# Mutations in a nanobody designed against adenylate kinase isoenzyme 1

An arginine on a helix of adenylate kinase isoenzyme 1, the target, lay against all three complementarity-determining regions (CDRs) of the starting nanobody. All structures and binding effects described here were computed, and none was measured.

Target sequence: MSTEKLKNHKIIFVVGGPGSGKGTQCEKIVQKYGYTHLSTGDLLRAEVSSGSERGKMLKAIMEKGELVPLDTVLDMLRDAMVAKADVSKGFLIDGYPREVKQGEEFEKKIAPPTLLLYVDAGKETMVKRLLKRGETSGRVDDNEETIKKRLETYYKATEPVITFYKSRGIVRQLNAEGSVDEVFQQVCSHLDTL

Starting nanobody: QVQLVESGGGLAKPGGSLRLSCVATGTDIILYTVGWYRQAPGKDRELVAEIIFAIFIVYADSVKGRFTISRDDAKNAVYLQMSDLKSEDTAVYYCNINRDEGAKDDDEGDSYWGQGTRVTVSS

Co-folded model of the target and the binder:
Amino acid sequence: MSTEKLKNHKIIFVVGGPGSGKGTQCEKIVQKYGYTHLSTGDLLRAEVSSGSERGKMLKAIMEKGELVPLDTVLDMLRDAMVAKADVSKGFLIDGYPREVKQGEEFEKKIAPPTLLLYVDAGKETMVKRLLKRGETSGRVDDNEETIKKRLETYYKATEPVITFYKSRGIVRQLNAEGSVDEVFQQVCSHLDTL
Amino acid sequence: QVQLVESGGGLAKPGGSLRLSCVATGTDIILYTVGWYRQAPGKDRELVAEIIFAIFIVYADSVKGRFTISRDDAKNAVYLQMSDLKSEDTAVYYCNINRDEGAKDDDEGDSYWGQGTRVTVSS
């Protein structure tokens, strides 16, 4: 199936750090708008677990401690999108891109994104959510300051991607401090314009 | 029960090298993000290096070009090769595995830590 069908689809990059609530928002978008949520981590895990020829190749690469080639990540994304192109109202791409080059390669191989949704919960909110999640691990090592520094690293690495797509006028920043429904109202205000 | 056991710490001189190892039991780490953190005396724990789903590697600025993270998923192990060691690298080093990235729900990630291995760099 050709990628030509994907050029007419709504393709949304979803960006937000751990604890931002982006997964919950993606689920609500799927239910209201009929989009397909694709997470690069989930696709990689599913491919490796399937025992497919690509999954075996990926497992061998990972067992050597090597990085998965970008073209392979893009092939997995494209294949998943093409498989749903006839039934999906659009796509949410989660966990990709993590750098500008990756965004550029996605556009070349697949299609340009329609929007980038930036799910921005303040550092205090994300720290609180991650501390609550850490309680299930039983580790006191997941303290507030460790989480803050991890988030700082995430946002510093992500900033060039946000800046790049802001220059194209397609970034929509969500204030993810509020309730799930309050944040979703912001999401709807952006997606209803499409 | 998931357990992570670090080893390979010790005393080193400035400019020296050490190789840290972390072996996991109770889970298969191939599908996890893996990383190393450190905590210097009197300071907060900080990220040193992380391999995210075998797609990305992230290093702290202070260790770029000197440290190399790697994984051997067949041995269920994570490594940190430390070179050109400096006194400011003195810390307890902790192994971490997690599923924070790529999960459909931000609050579904597993996260596990080891007990740590001490690195001391002094002349």

That arginine was target R45. Residues are numbered sequentially along each chain, without an antibody numbering scheme. Mutations always refer to the binder, and each trial was compared with the parent sequence, the best design up to that point.

## Trial 1. F53I/I55L

The F53I/I55L variant looked like a far better binder than the starting design in the prediction. In CDR2, I53 kept the phenylalanine's contacts with target G41 and R45 and added L44, while L55 retained target L44 and V73 and added T40. These aliphatic side chains probably fitted the largely nonpolar patch more closely, although the trial could not apportion credit. Binder K104 also traded target H37 for a salt bridge with E27. Both mutations were carried forward.

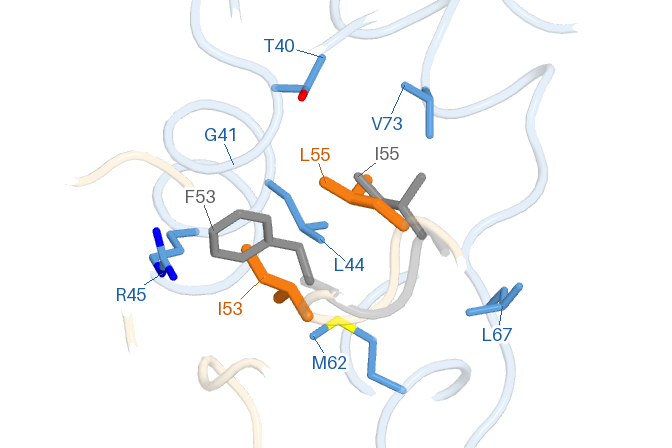
F53I/I55L beside target T40, L44, R45 and V73, with old side chains in gray, new ones in orange and target residues in blue. Here and below, any dashes link polar atoms that lie close in one sampled model; some don't hold up in repeat predictions, and the text doesn't count them.

## Trial 2. D107R

D107R left predicted affinity about as it was. The CDR3 aspartate had made no stable contact, and the arginine only grazed target R133. The position was probably too peripheral for a charge reversal to matter, and the parent sequence was retained.

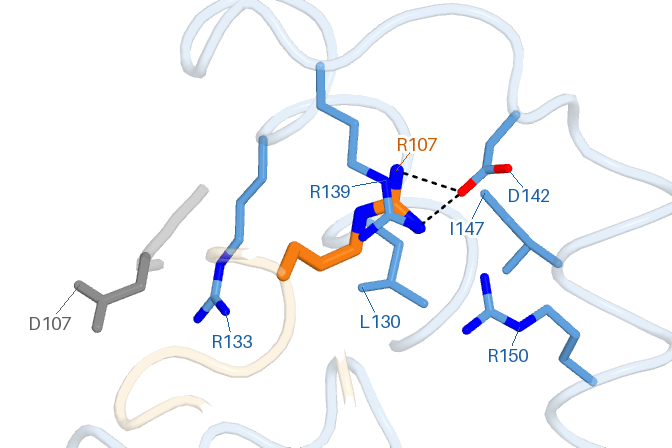
D107R near target R133, R139 and D142, with the parent overlaid on the new pose.

## Trial 3. F56L

Once F56L was introduced, the modelled interaction weakened. Both CDR2 side chains rested against target R98, but leucine lacks the flat aromatic face that suits an arginine's guanidinium group, which may explain the loss. Binder D100 also lost its salt bridge to target R133. F56 was kept.

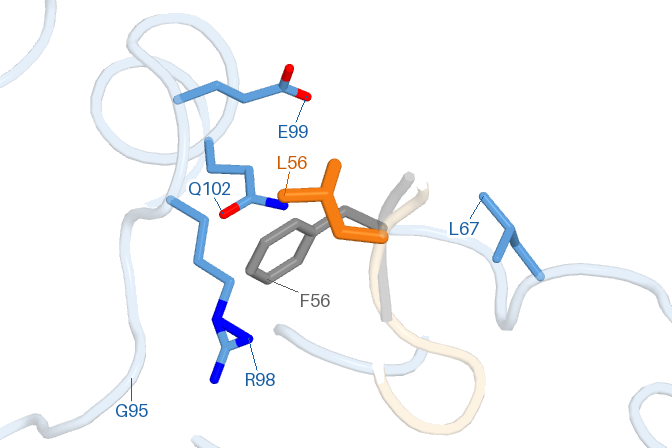
F56L beside target L67, R98 and E99.

## Trial 4. F56E/A103R

The F56E/A103R variant was predicted to bind less well than the parent sequence. E56 kept the contact with target R98 and added a salt bridge. In CDR3, where alanine had had no stable partner, R103 formed a backbone hydrogen bond to target K22 but brought its positive charge against R98. Either that repulsion or the missing ring could have outweighed the new bonds. Neither mutation was kept.

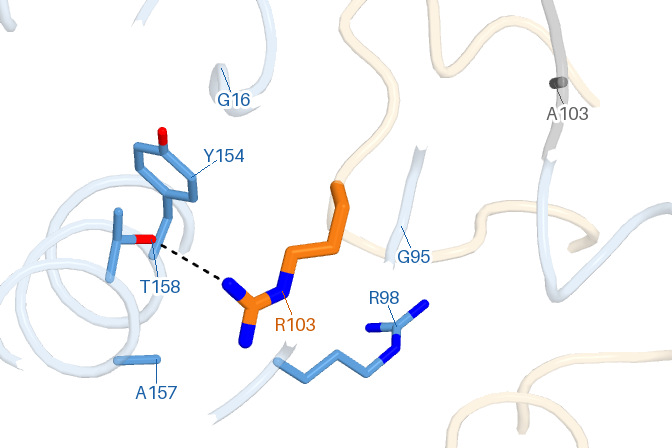
A103R near target G95, R98 and Y154, with the parent overlaid on the new pose.

## Trial 5. R99L/E108M

R99L/E108M had little net effect on computed affinity. In CDR3, L99 removed a positive charge from beside target R45 but scarcely reached that residue. M108 extended the glutamate's contact with target R133 to L130 and R139. Lost salt bridges, from binder D100 to target R133 and binder K104 to target E27, may have offset any gain. The parent sequence was unchanged.

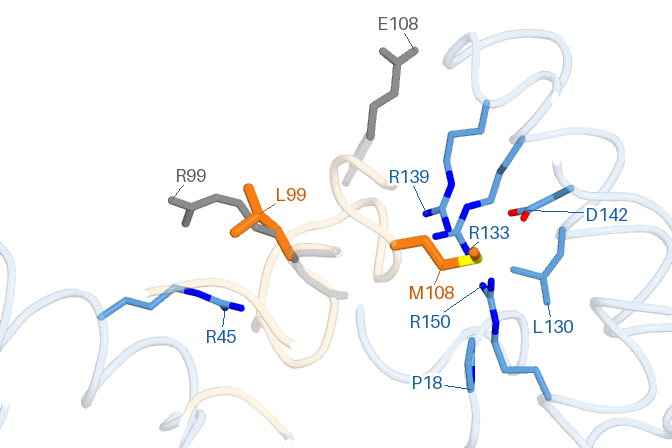
R99L/E108M among target R45, L130, R133 and R139, with the parent overlaid on the new pose.

## Trial 6. I30V/G109S

With I30V/G109S in place, the predicted interaction weakened. I30 in CDR1 had touched target K59 and M62, whereas the shorter valine reached only M62. In CDR3, S109 settled against target R133, which glycine had merely brushed, and binder I53 lost target G41. Reduced nonpolar contact was a plausible cause, but so was reduced loop flexibility. The pair was discarded.

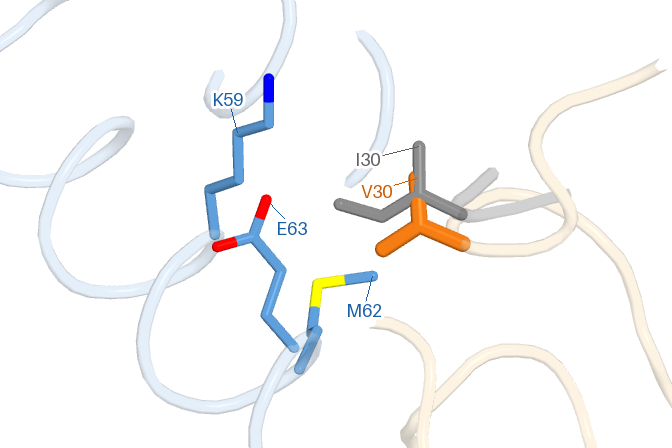
I30V beside target K59, M62 and E63.

## Trial 7. R99L/D105S

The R99L/D105S variant looked neither better nor worse than the parent sequence in the prediction. L99 again made only marginal contact with target R45. In CDR3, D105 had touched target G21 and hydrogen-bonded to the K22 backbone, whereas serine only skimmed E27. Relief of repulsion at position 99 may have balanced that loss, or both changes may have mattered little. Neither was adopted.

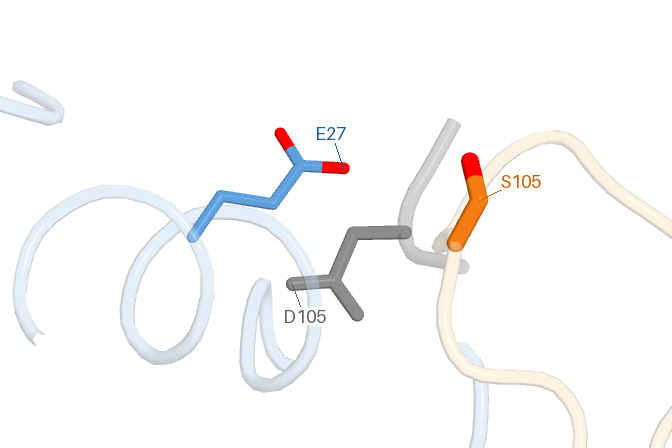
D105S near target E27, with the parent overlaid on the new pose.

## Trial 8. K104L

K104L improved predicted affinity. The CDR3 lysine had formed a salt bridge with target E27, whereas leucine lay against target T153 and Y154, and the pose shifted. Binder R99 and D100 gained backbone hydrogen bonds to target R45, and binder E101 gained a hydrogen bond to target S39, although D100 gave up salt bridges to target R133 and R150. Binder D105 now paired with target K22 and R98. A nonpolar side chain against the tyrosine probably favored this arrangement. K104L joined F53I/I55L in the parent sequence.

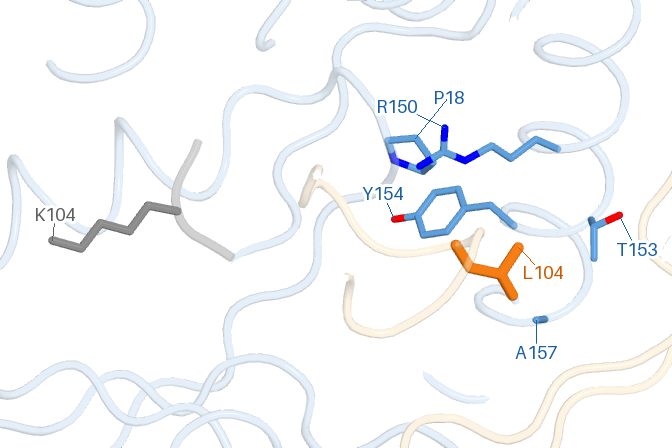
K104L beside target T153 and Y154, with the parent overlaid on the new pose.

## Trial 9. D105Y

Introducing D105Y weakened the modelled interaction. Tyrosine touched target R98 and Y154 but could not replace the aspartate's salt bridges to K22 and R98. Binder D106 also lost target G17 and P18. In this pose, the basic pair appeared to favor a carboxylate despite nearby target D94, and D105 was retained.

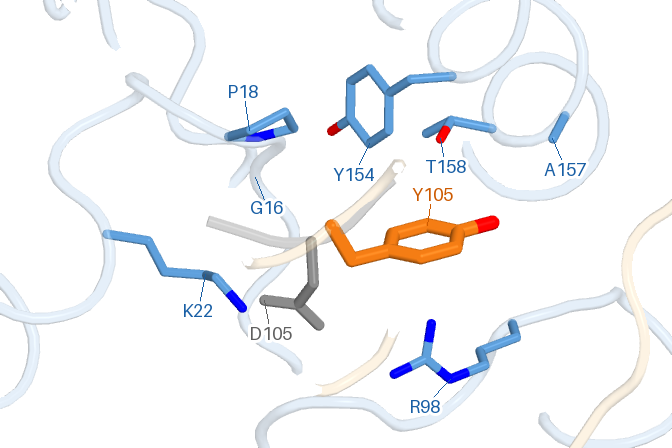
D105Y among target K22, R98 and Y154.

## Trial 10. L104F/D105V

The L104F/D105V variant was predicted to be a worse binder than the parent sequence. F104 kept target Y154, exchanged T153 for R98 and A157, and made a backbone hydrogen bond to K22. V105 hardly reached target K22 and formed no salt bridge. Loss of the carboxylate was a likely cause, consistent with trial 9, but the phenylalanine's effect was not isolated. Both were dropped.

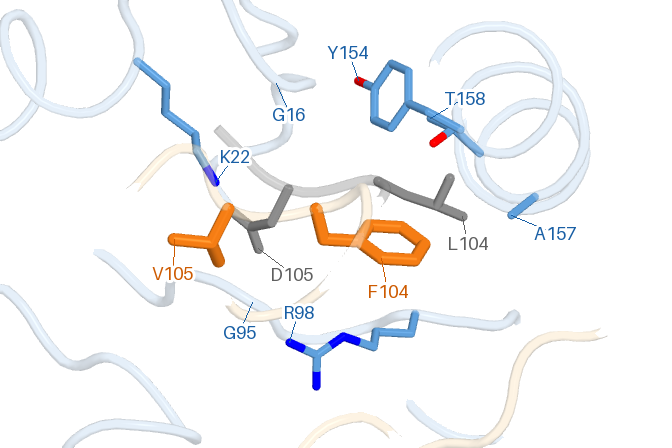
L104F/D105V among target K22, R98, Y154 and A157.

## Trial 11. N98Y/D100I

N98Y/D100I sharply weakened predicted affinity. In CDR3, asparagine had only brushed target R45, whereas Y98 lay against target R150. I100 preserved the backbone hydrogen bond to target R45. Elsewhere, binder L31 lost its hydrogen bond to that arginine, I53 lost contact with it, and L55 lost target V73. The substitutions may have unsettled the neighboring loops, although the contacts did not fully explain so large a drop. Neither was kept.

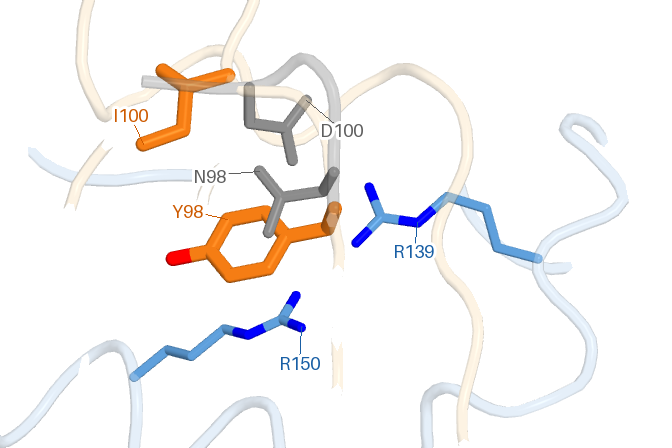
N98Y/D100I near target R139 and R150.

## Trial 12. I53S

Once I53S was introduced, the predicted interaction weakened greatly. Isoleucine had covered target G41, L44 and R45, while the serine variant could not be placed reliably on the target, so its contacts were unknown. A small polar side chain probably left this patch unfilled. I53 was retained.

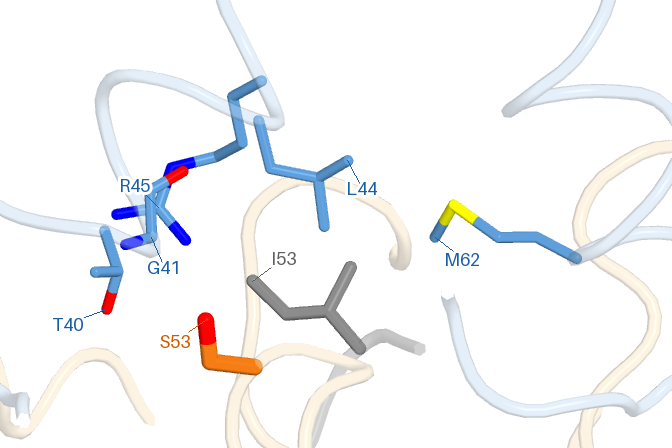
I53S with target G41, L44 and R45.

## Trial 13. L55I

The L55I variant, a reversion to the starting residue, looked like a worse binder in the prediction. Isoleucine kept target T40 and L44 but lost V73, and binder E101 lost its hydrogen bond to the target D42 backbone. Leucine branches farther from the main chain and probably fitted better, suggesting that it contributed to the gain in trial 1. L55 stayed.

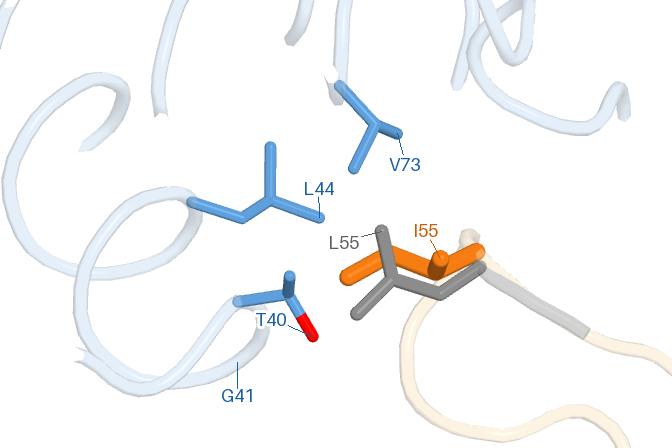
L55I beside target T40, L44 and V73.

## Trial 14. I52P

I52P caused a large fall in predicted affinity. The CDR2 isoleucine had rested against target R98, and no dependable binding geometry emerged with proline. Proline restricts the backbone and removes an amide hydrogen, so it may have distorted the segment carrying binder residues 53 to 57. It was not adopted.

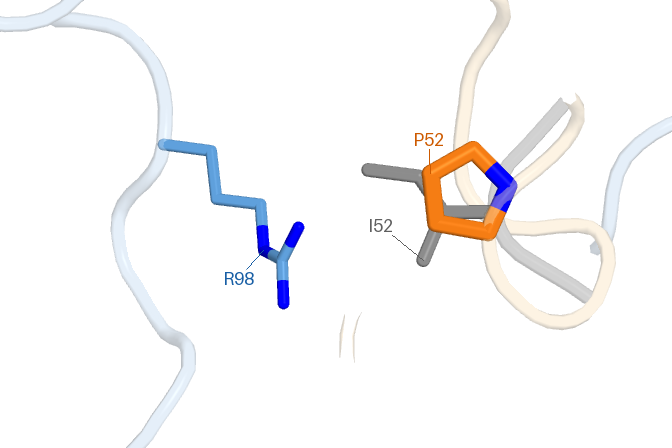
I52P with target R98.

## Trial 15. L104R/D105S

With L104R/D105S introduced, the computed interaction weakened. R104 left target T153 and Y154 and only grazed G23. S105 replaced the salt bridges to target K22 and R98 with a backbone hydrogen bond to R133. Either loss could have been responsible. D105S had been tolerated alongside R99L in trial 7, but the aspartate had lacked these bridges in that earlier pose. The parent sequence was retained.

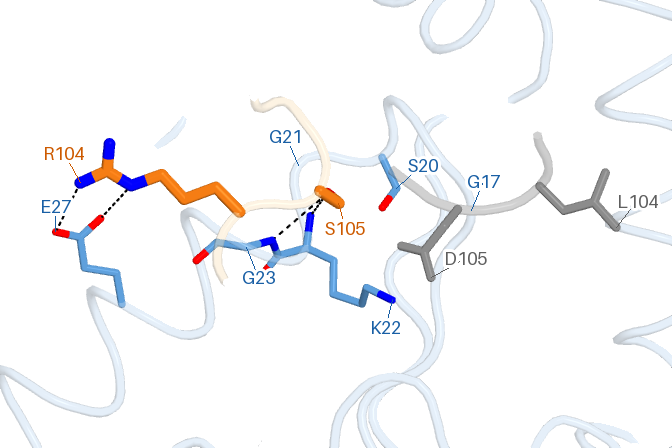
L104R/D105S near target K22, G23 and E27, with the parent overlaid on the new pose.

## Trial 16. I30F/L31K

The I30F/L31K variant was predicted to bind far less well than the parent sequence. In CDR1, F30 kept target M62 but exchanged K59 for V48. K31 remained against target R45 and kept the backbone hydrogen bond, but lost leucine's contact with V48. Binder I53 and R99 also lost interactions with target R45. A lysine beside that arginine and a bulkier neighbor could each have disturbed the fit. Both were discarded.

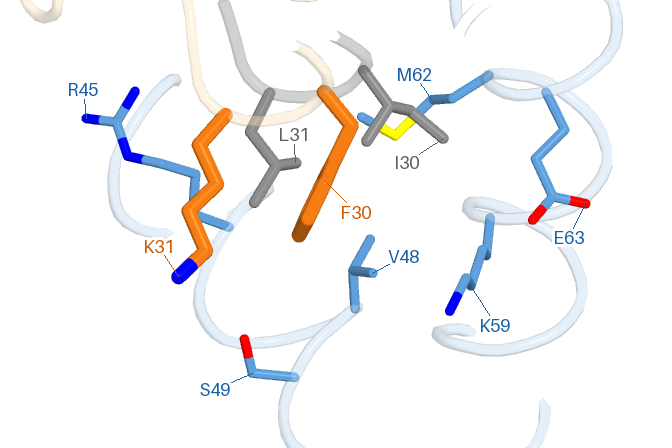
I30F/L31K among target R45, V48, K59 and M62.

## Trial 17. A103S

A103S left predicted affinity essentially unchanged. Alanine had made a backbone hydrogen bond to target R150, and serine stayed against that residue without the bond. Binder L55 lost target V73, and binder E101 lost its bond to target D42, so these losses alone probably did not explain the declines in other trials. A103 was kept.

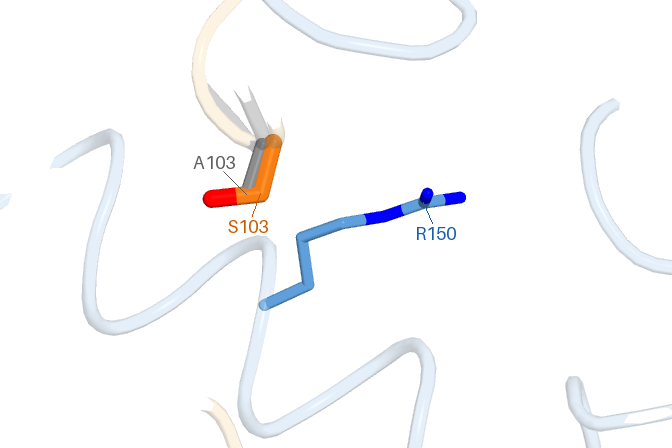
A103S beside target R150.

## Trial 18. R99E/D106Q

Once R99E/D106Q was introduced, the modelled interaction weakened. E99 kept the backbone hydrogen bond to target R45 and removed the like-charge pairing, but formed no salt bridge. In CDR3, D106 had hydrogen-bonded to the backbone of target G19, G21 and K22 and paired with R133, whereas glutamine only brushed P18, G23 and R133. Such glycine-rich loops cradle anions, making the lost carboxylate the likelier cause, though it was not tested alone. Neither mutation was kept.

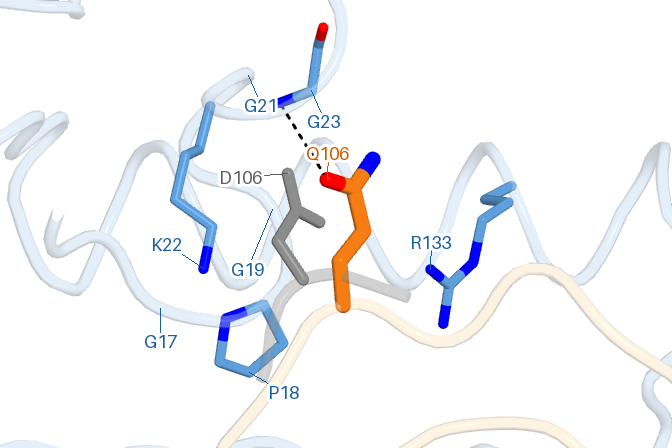
D106Q beside target G19, G21, K22 and R133.

## Final design and target preferences

The best design overall carried F53I/I55L/K104L. It was predicted to bind far better than the starting nanobody, with moderate confidence in the modelled interface.

Final sequence: QVQLVESGGGLAKPGGSLRLSCVATGTDIILYTVGWYRQAPGKDRELVAEIIIALFIVYADSVKGRFTISRDDAKNAVYLQMSDLKSEDTAVYYCNINRDEGALDDDEGDSYWGQGTRVTVSS

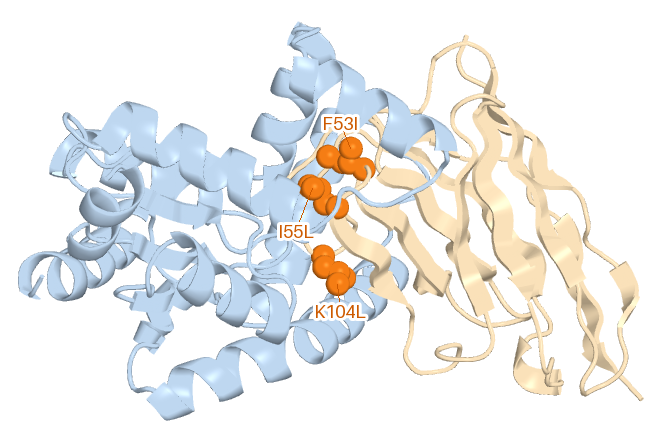
The final complex, with the target in pale blue, the binder in pale orange and side chains differing from the start as orange spheres.

The predictions favored aliphatic side chains over the target's helical patch: binder I53 against G41, L44 and R45, and binder L55 against T40, L44 and V73. They also favored aromatic binder F56 beside target R98, and binder L104 against target T153 and Y154. In CDR1, the original I30 and L31 were preferred, although their replacements were tested only in paired mutations.

The basic part of the site appeared to want carboxylates, with binder D105 between target K22 and R98 and, less certainly, binder D106 in the glycine-rich loop. Binder E101 also paired with target R98 but was never varied. Reversing the charge at binder position 107 or placing serine at 103 made little predicted difference.

The predictions argued against serine at binder position 53, proline at 52, the N98Y/D100I pair and removal of either loop aspartate at 105 or 106 in the final pose. Variants that added positive charge beside target R45 or R98 also fared worse, though always with a second mutation. Overall, the predictions favored closely fitted nonpolar side chains on the helices and acidic ones among the target's basic residues and backbone amides.